Mutations in a nanobody modelled against a TetR family regulator

The target is a TetR family transcriptional regulator from Actinomyces.

Target sequence: MERDEIIESIVSEYDLEAGFIGQLRMRRFDRAGARRISDAIRRISPEGDVFDIRMARHLYAIPILAYWQRERLPSGEQCDLDEFVDRLFEVCVHALGAP

Starting nanobody, numbered sequentially: QVQLVESGGGLVQAGGSLRLSCTASGYSGIFYIMAWYRQAPGKERELVAAIFFVGLAMYADSVKGRFTISRDNTKNTVSLQMDSLKPEDTAVYYCNAFRSSGESGGEYHFWGQGTQVTVSS

Here is the predicted structure of the unmutated complex.
Amino acid sequence: MERDEIIESIVSEYDLEAGFIGQLRMRRFDRAGARRISDAIRRISPEGDVFDIRMARHLYAIPILAYWQRERLPSGEQCDLDEFVDRLFEVCVHALGAP
Amino acid sequence: QVQLVESGGGLVQAGGSLRLSCTASGYSGIFYIMAWYRQAPGKERELVAAIFFVGLAMYADSVKGRFTISRDNTKNTVSLQMDSLKPEDTAVYYCNAFRSSGESGGEYHFWGQGTQVTVSS
């Protein structure tokens, strides 16, 4: 139940008009959307739960999609995006391990 | 201080191949993303390929199937194998690395000086 709720909240961020990913495609860093994603990801518990493959896909996809759009953002928003990607990187390293 | 050094550029005929390499020094951690960009004269710099630290790669549509990005995390080296080269691939190619910063005040992106790739028809 909680995992489905987390996944659903992340899936909503792909909406072309209201979602964080949709806003990135329009060359805008949606700070509220970034916060929603960060909050959803903080609810992941890799030590206490089986890691859901659906969540793993989003952990990889979102930072790469954000990275792909970085150069098209205004310079001030590029810093915000870098900080966001760094936070997602920390979650990925924690959940999946660093080499 | 992090330094990125590219190599492997040069002149090649259309249909030929080149392999670019870039090695990072001055950083003992693992870069979250390593990538290749290119810039042709009078054009905006574009992302060509990026590779995540676990080996997942993404490519621009214009190079899919022809270019292959790879990385060696033990040496902080990223490579770009470029096959079936076209005159449109002529550009200065830049290495980029994005590090995870658990440390305050650090820079996230590091750039090489670039290496010229010229594809003659």
């Amino acid at each position: 139940m909680e995992r489905d709720e987390i996944i659903e909240s992340i899936v909503s961020e792909y909406d072309l008009e209201a979602g964080f990913i949709g806003q990135l495609r329009m060359r805008r860093f949606d700070r509220a959307g970034a916060r929603r994603i960060s909050d959803a990801i903080r609810r992941i518990s890799p030590e206490g739960d089986v890691f859901d493959i659906r969540m793993a896909r989003h952990l990889y996809a979102i930072p790469i999609l954000a990275y792909w759009q970085r150069e098209r953002l205004p310079s001030g928003e590029q810093c915000d995006l870098d900080e966001f990607v760094d936070r997602l990187f920390e979650v990925c390293v924690h959940a999946l391990g660093a080499p | 201080q992090v330094q990125l050094v590219e190599s492997g550029g040069g002149l090649v005929q259309a249909g030929g191949s080149l392999r670019l390499s870039c090695t990072a020094s001055g950083y003992s951690g693992i870069f979250y993303i390593m990538a290749w960009y290119r810039q042709a004269p009078g054009k905006e710099r574009e992302l060509v390929a990026a590779i995540f630290f676990v080996g997942l790669a993404m490519y621009a549509d214009s190079v899919k199937g022809r270019f292959t990005i790879s990385r060696d995390n033990t040496k902080n080296t990223v490579s770009l194998q470029m096959d079936s080269l076209k005159p449109e691939d002529t550009a200065v190619y830049y290495c980029n690395a994005f590090r995870s910063s658990g440390e305050s005040g650090g820079e996230y992106h590091f750039w090489g000086q670039g290496t010229q790739v010229t594809v003659s028809s």

Every structure and binding effect described here is computed, not measured.

(1) Ile30Leu/Ser100Met lowers predicted affinity relative to the starting nanobody. Ser100 in CDR3 hydrogen-bonds to target Asp86 and Glu90, while Ile30 in CDR1 only grazes target Pro99. Methionine cannot replace those bonds, a plausible cause, but the mutant has no reliable modelled position, so its contacts are unknown.

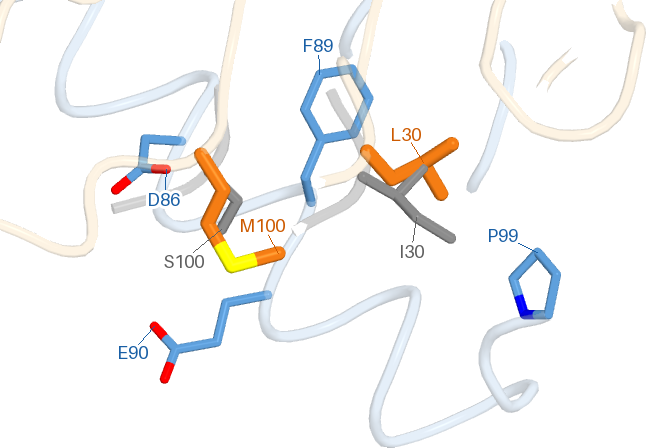
Ile30Leu/Ser100Met near target Asp86, Glu90 and Pro99, with old side chains gray, new ones orange and target residues blue. Each close-up shows one of several predicted models, with close polar atoms joined by dashes; some don't hold up in repeat predictions, and the text doesn't count them.

(2) Tyr32Trp/Phe53Leu raises computed binding and becomes the best design so far. In CDR1, Tyr32 rests against target Phe89; tryptophan keeps that contact, reaches target Glu90 and Val93, and hydrogen-bonds to Asp86. In CDR2, Leu53 retains target Pro99 but loses Phe89. Binder Ala35 also leaves target Tyr67, and Ser100 loses its bond to Asp86. The larger indole ring may outweigh these losses, although neither mutation is tested alone.

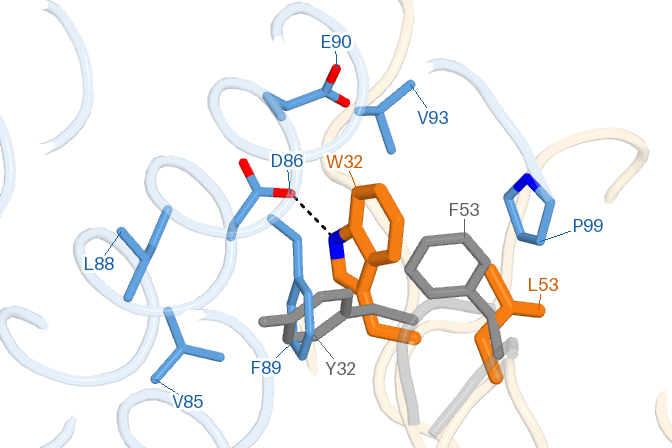
Tyr32Trp/Phe53Leu with target Asp86, Phe89, Glu90, Val93 and Pro99.

(3) Phe98Asn/His109Phe is a much poorer predicted binder. In CDR3, Phe98 lies against target Tyr67, Asp82 and Val85, while His109 contacts Tyr67 and hydrogen-bonds to Arg70 and Asp82. The mutant cannot be placed reliably, but a small amide probably covers this patch less well than a phenyl ring.

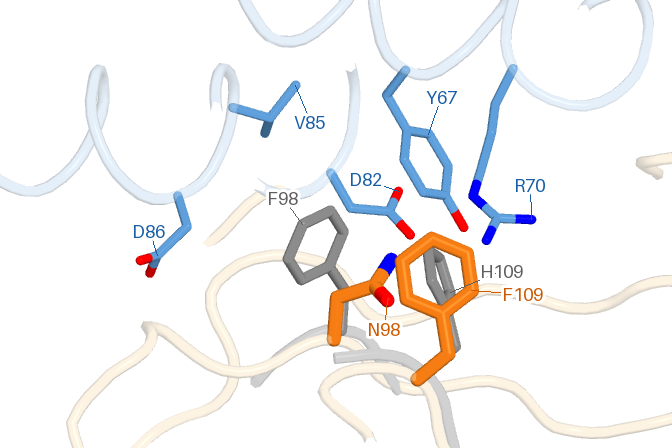
Phe98Asn/His109Phe overlaid on the earlier pose, with target Tyr67, Arg70, Asp82 and Val85.

(4) With Phe98His/Arg99Tyr, computed binding goes down sharply. Binder Arg99 only brushes target Asp86, whereas Phe98 is well packed. No dependable complex emerges, though a more polar ring beside target Tyr67 and Val85 is a possible cause.

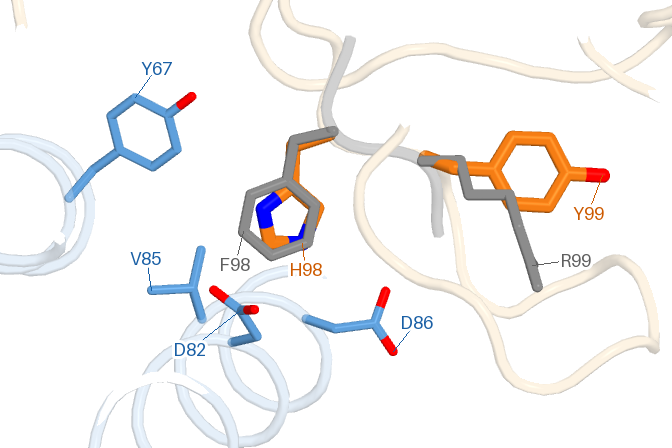
Phe98His/Arg99Tyr beside target Tyr67, Asp82, Val85 and Asp86.

(5) Trp32Asp/Ala50Val has far lower predicted affinity. The arrangement of the mutant is uncertain, but aspartate removes the indole from target Phe89 and Val93 and would bring negative charge toward Asp86 and Glu90. Valine may also crowd target Tyr67, which Ala50 in CDR2 already touches.

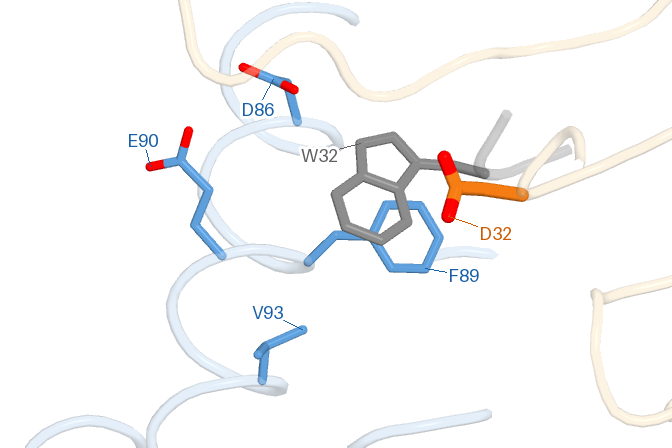
Trp32Asp with target Asp86, Phe89, Glu90 and Val93.

(6) Asn96Asp/Phe98Trp sends computed binding steeply down. Both original CDR3 residues meet target Tyr67, Asn96 through a hydrogen bond. Burying a charge or enlarging the ring could disturb that fit, though there is no trustworthy structure to distinguish the two.

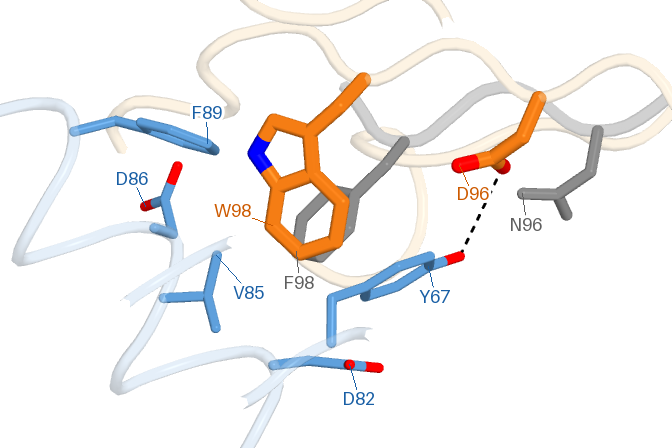
Asn96Asp/Phe98Trp near target Tyr67, Asp82 and Val85.

(7) For Ile33Leu/Ser101Asp, predicted affinity is much lower. Ile33 in CDR1 sits against target Tyr67 and Phe89, and Ser101 in CDR3 hydrogen-bonds to target Asp86 through both backbone and side chain. The new contacts are unresolved, but Asp101 would be expected to repel that carboxylate.

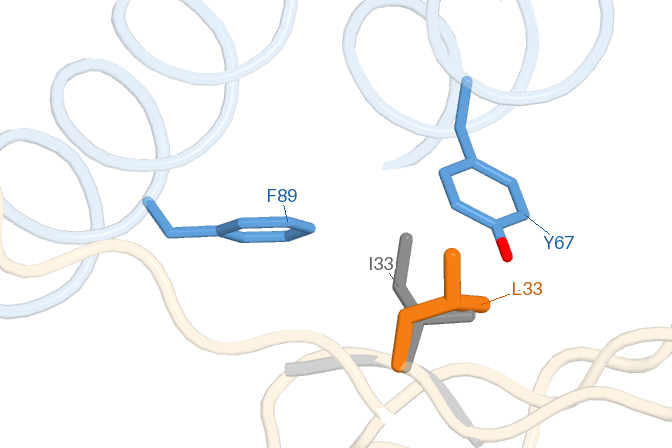
Ile33Leu overlaid on the earlier pose, with target Tyr67 and Phe89.

(8) Phe98Tyr/Tyr108Arg is a far poorer predicted binder. Tyr108 in CDR3 lies across target Asp82, Glu83 and Asp86. Arginine might seem suited to this acidic patch, yet the mutant finds no convincing placement. Losing the flat ring at 108 or burying a hydroxyl at 98 could be responsible.

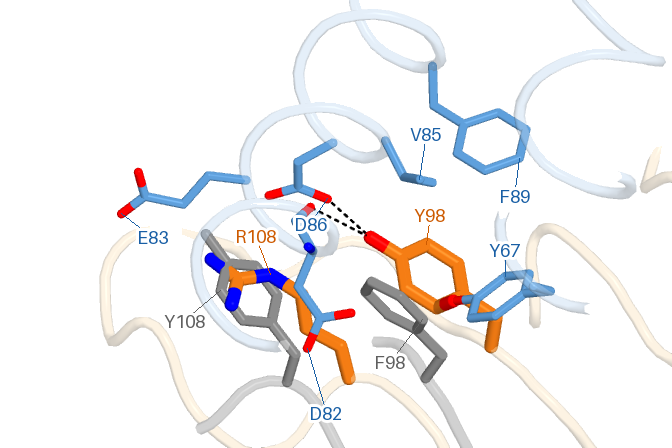
Phe98Tyr/Tyr108Arg with target Tyr67, Asp82, Glu83 and Asp86.

(9) Phe52Ser gives higher predicted affinity and is carried forward. Phe52 in CDR2 contacts target Ile64 and Phe89; serine keeps only Phe89. Binder Ile33, Ala35 and Ala50 gain contacts with target Ile64, Tyr67 and Trp68, respectively, while Ser101 loses its bonds to Asp86. Removing the bulky ring appears to let neighbouring residues settle against this hydrophobic helix.

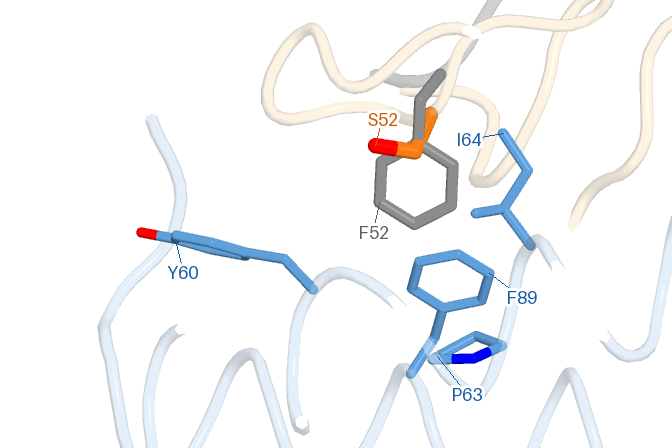
Phe52Ser beside target Tyr60, Pro63, Ile64 and Phe89.

(10) Ile33Leu alone leaves computed binding essentially unchanged and is not kept. Both isomers contact target Ile64, Tyr67 and Phe89. This points to Ser101Asp as the liability in mutant 7, although that mutant still carries Phe52.

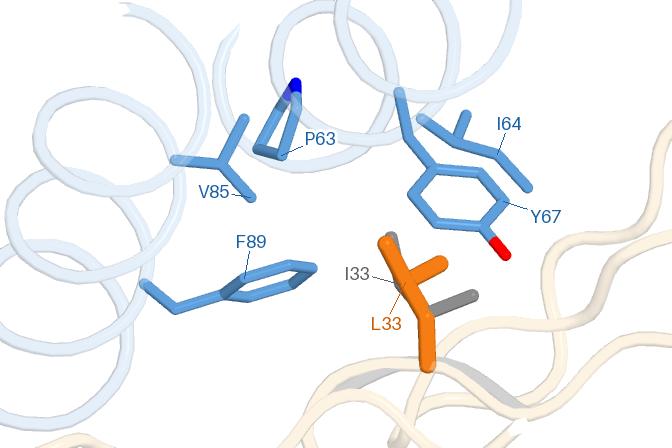
Ile33Leu among target Ile64, Tyr67 and Phe89.

(11) With Ile33Gly, predicted affinity falls greatly. Glycine has no side chain to bridge target Ile64, Tyr67 and Phe89, and the complex becomes poorly defined. Given the tolerance for leucine, the position seems to need aliphatic bulk more than an exact shape.

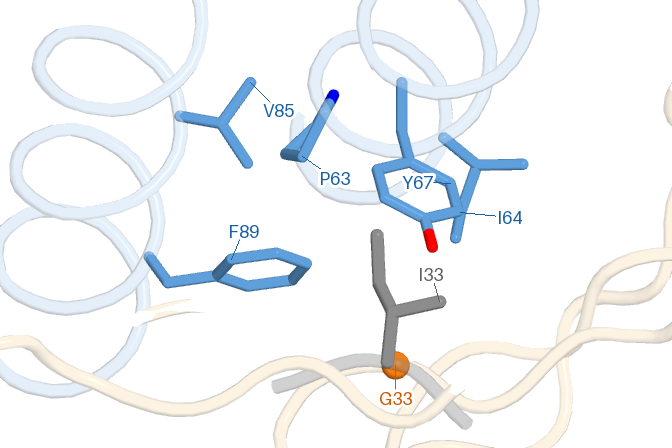
Ile33Gly among target Ile64, Tyr67 and Phe89.

(12) Ala50Trp/Met58Tyr markedly lowers computed binding. In CDR2, Ala50 touches target Tyr67 and Trp68, and flexible Met58 fits against Ile64, Leu65 and Trp68. Two large, rigid rings probably overfill this space, though their positions cannot be established.

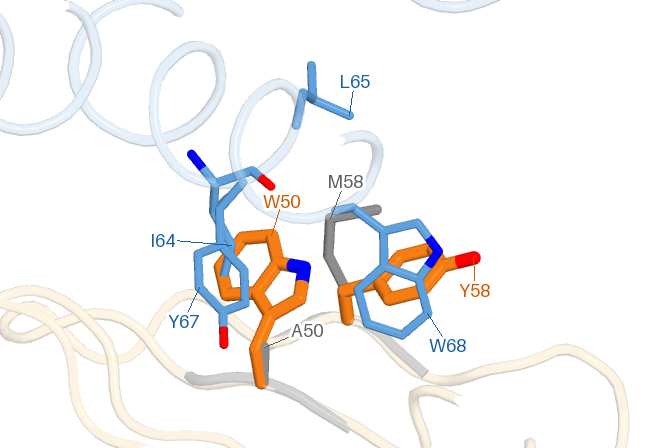
Ala50Trp/Met58Tyr overlaid on the earlier pose, with target Ile64, Leu65, Tyr67 and Trp68.

(13) Ile33His/Leu53Trp makes a much poorer predicted binder. Histidine brings polarity to the hydrophobic site of Ile33, and tryptophan may be too large where Leu53 meets target Phe89 and Pro99. Without a credible bound structure, either could be at fault.

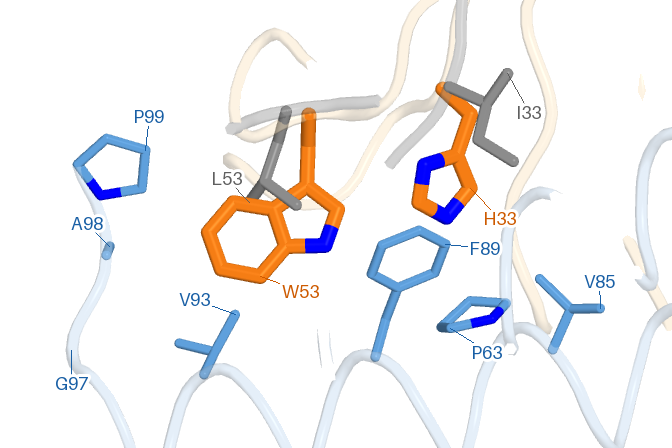
Ile33His/Leu53Trp overlaid on the earlier pose, with target Pro63, Phe89, Val93 and Pro99.

(14) Leu53Phe/His109Leu is a better predicted binder and becomes the best design so far. The restored Phe53 keeps target Phe89 and trades Pro99 for Tyr60 and Val93. Leu109 still leans on target Arg70 but gives up the Tyr67 contact and the hydrogen bonds of histidine, and binder Leu56 leaves target Ile64. Added aromatic packing may explain the gain, but the mutations are not separated. The His109 bonds appear dispensable, which casts suspicion on Phe98Asn in mutant 3.

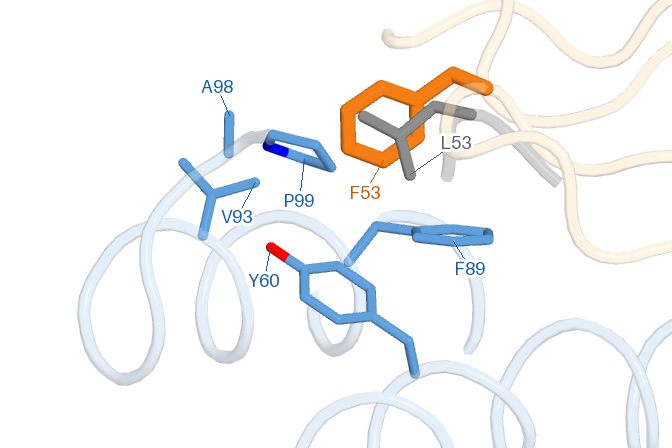
Leu53Phe with target Tyr60, Phe89, Val93 and Pro99.

(15) For Ala35Phe/Phe98Trp, computed binding drops sharply. Ala35 in CDR1 and Phe98 both touch target Tyr67, so enlarging them probably crowds it, although the resulting geometry is uncertain. Trp98 also occurs in mutant 6, but never alone.

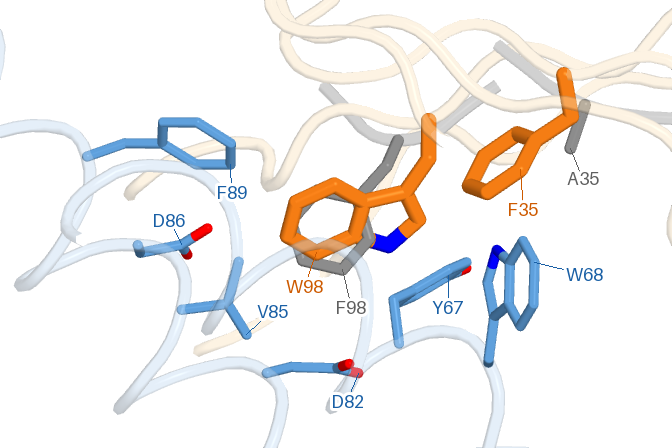
Ala35Phe/Phe98Trp near target Tyr67, Trp68, Asp82 and Val85.

(16) Val54Ile/Asn96Val has much lower predicted affinity. Val54 in CDR2 contacts target Tyr60 and Pro99, and isoleucine is a conservative replacement. Valine at 96 cannot form the side-chain hydrogen bond to target Tyr67, which seems the likelier cause, though no reliable model confirms it.

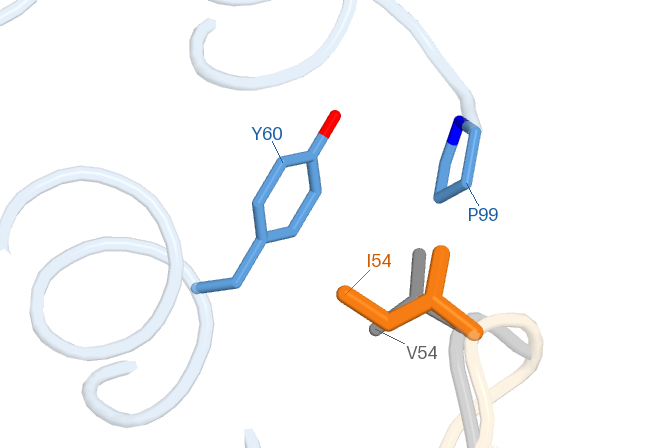
Val54Ile overlaid on the earlier pose, with target Tyr60 and Pro99.

(17) Trp32Leu/Gly102Asn leaves predicted affinity about level and is not adopted. Leu32 stays against target Asp86 and Phe89 but loses Glu90, Val93 and the hydrogen bond. Gly102 in CDR3 skims Asp86, whereas Asn102 makes no consistent contact. Binder Ile33 and Phe53 lose target Ile64 and Tyr60, respectively, while Ser100 regains its bond to Asp86. That bond may compensate in part, but the contacts do not fully explain the result.

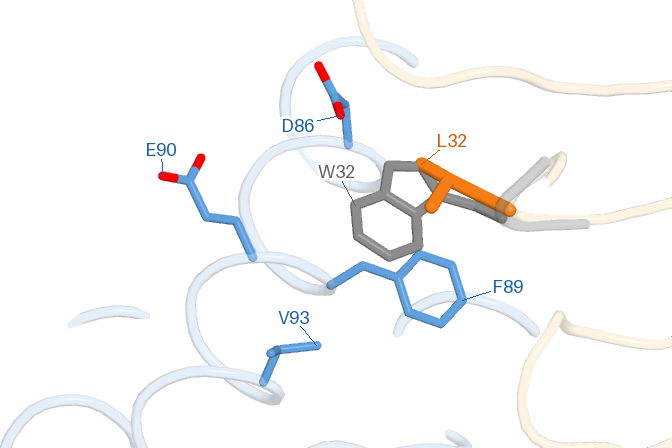
Trp32Leu with target Asp86, Phe89, Glu90 and Val93.

The best design overall is mutant 14, which differs from the start by Tyr32Trp/Phe52Ser/His109Leu. Its predicted affinity is far higher than that of the starting nanobody, and its interface is modelled with moderate confidence.

Final sequence: QVQLVESGGGLVQAGGSLRLSCTASGYSGIFWIMAWYRQAPGKERELVAAISFVGLAMYADSVKGRFTISRDNTKNTVSLQMDSLKPEDTAVYYCNAFRSSGESGGEYLFWGQGTQVTVSS

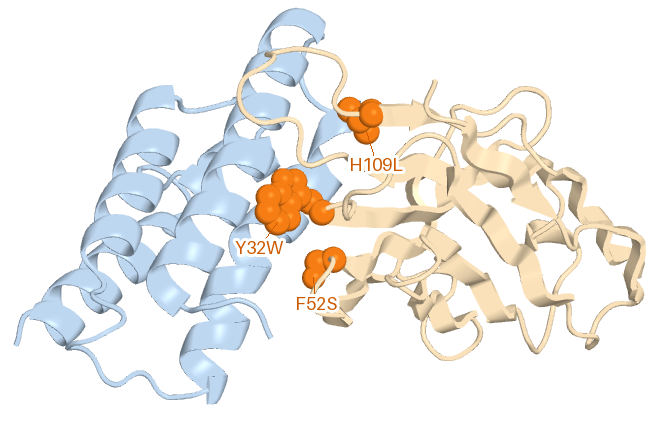
The final complex, with the target pale blue, the binder pale orange and side chains that differ from the start as orange spheres.

The predictions favor a binder that closely covers the helical surface around target Ile64, Tyr67, Trp68 and Phe89. On the binder, this means isoleucine or leucine at 33, phenylalanine at 98, a hydrogen-bonding asparagine at 96, and small residues at 35, 50 and 52. Position 32 suits tryptophan and appears to tolerate leucine, while Phe53 and Leu109 are favored together. Framework Tyr37 and Leu47 also meet target Tyr67, and Arg45 forms a salt bridge with target Glu71, but these are untested.

The predictions disfavor glycine at 33, extra bulk around target Tyr67 and Trp68, polar replacements at 33 or 98, and acidic residues facing target Asp86 and Glu90. Only binder positions 33 and 52 are tested singly, so the other preferences are inferred from paired mutations.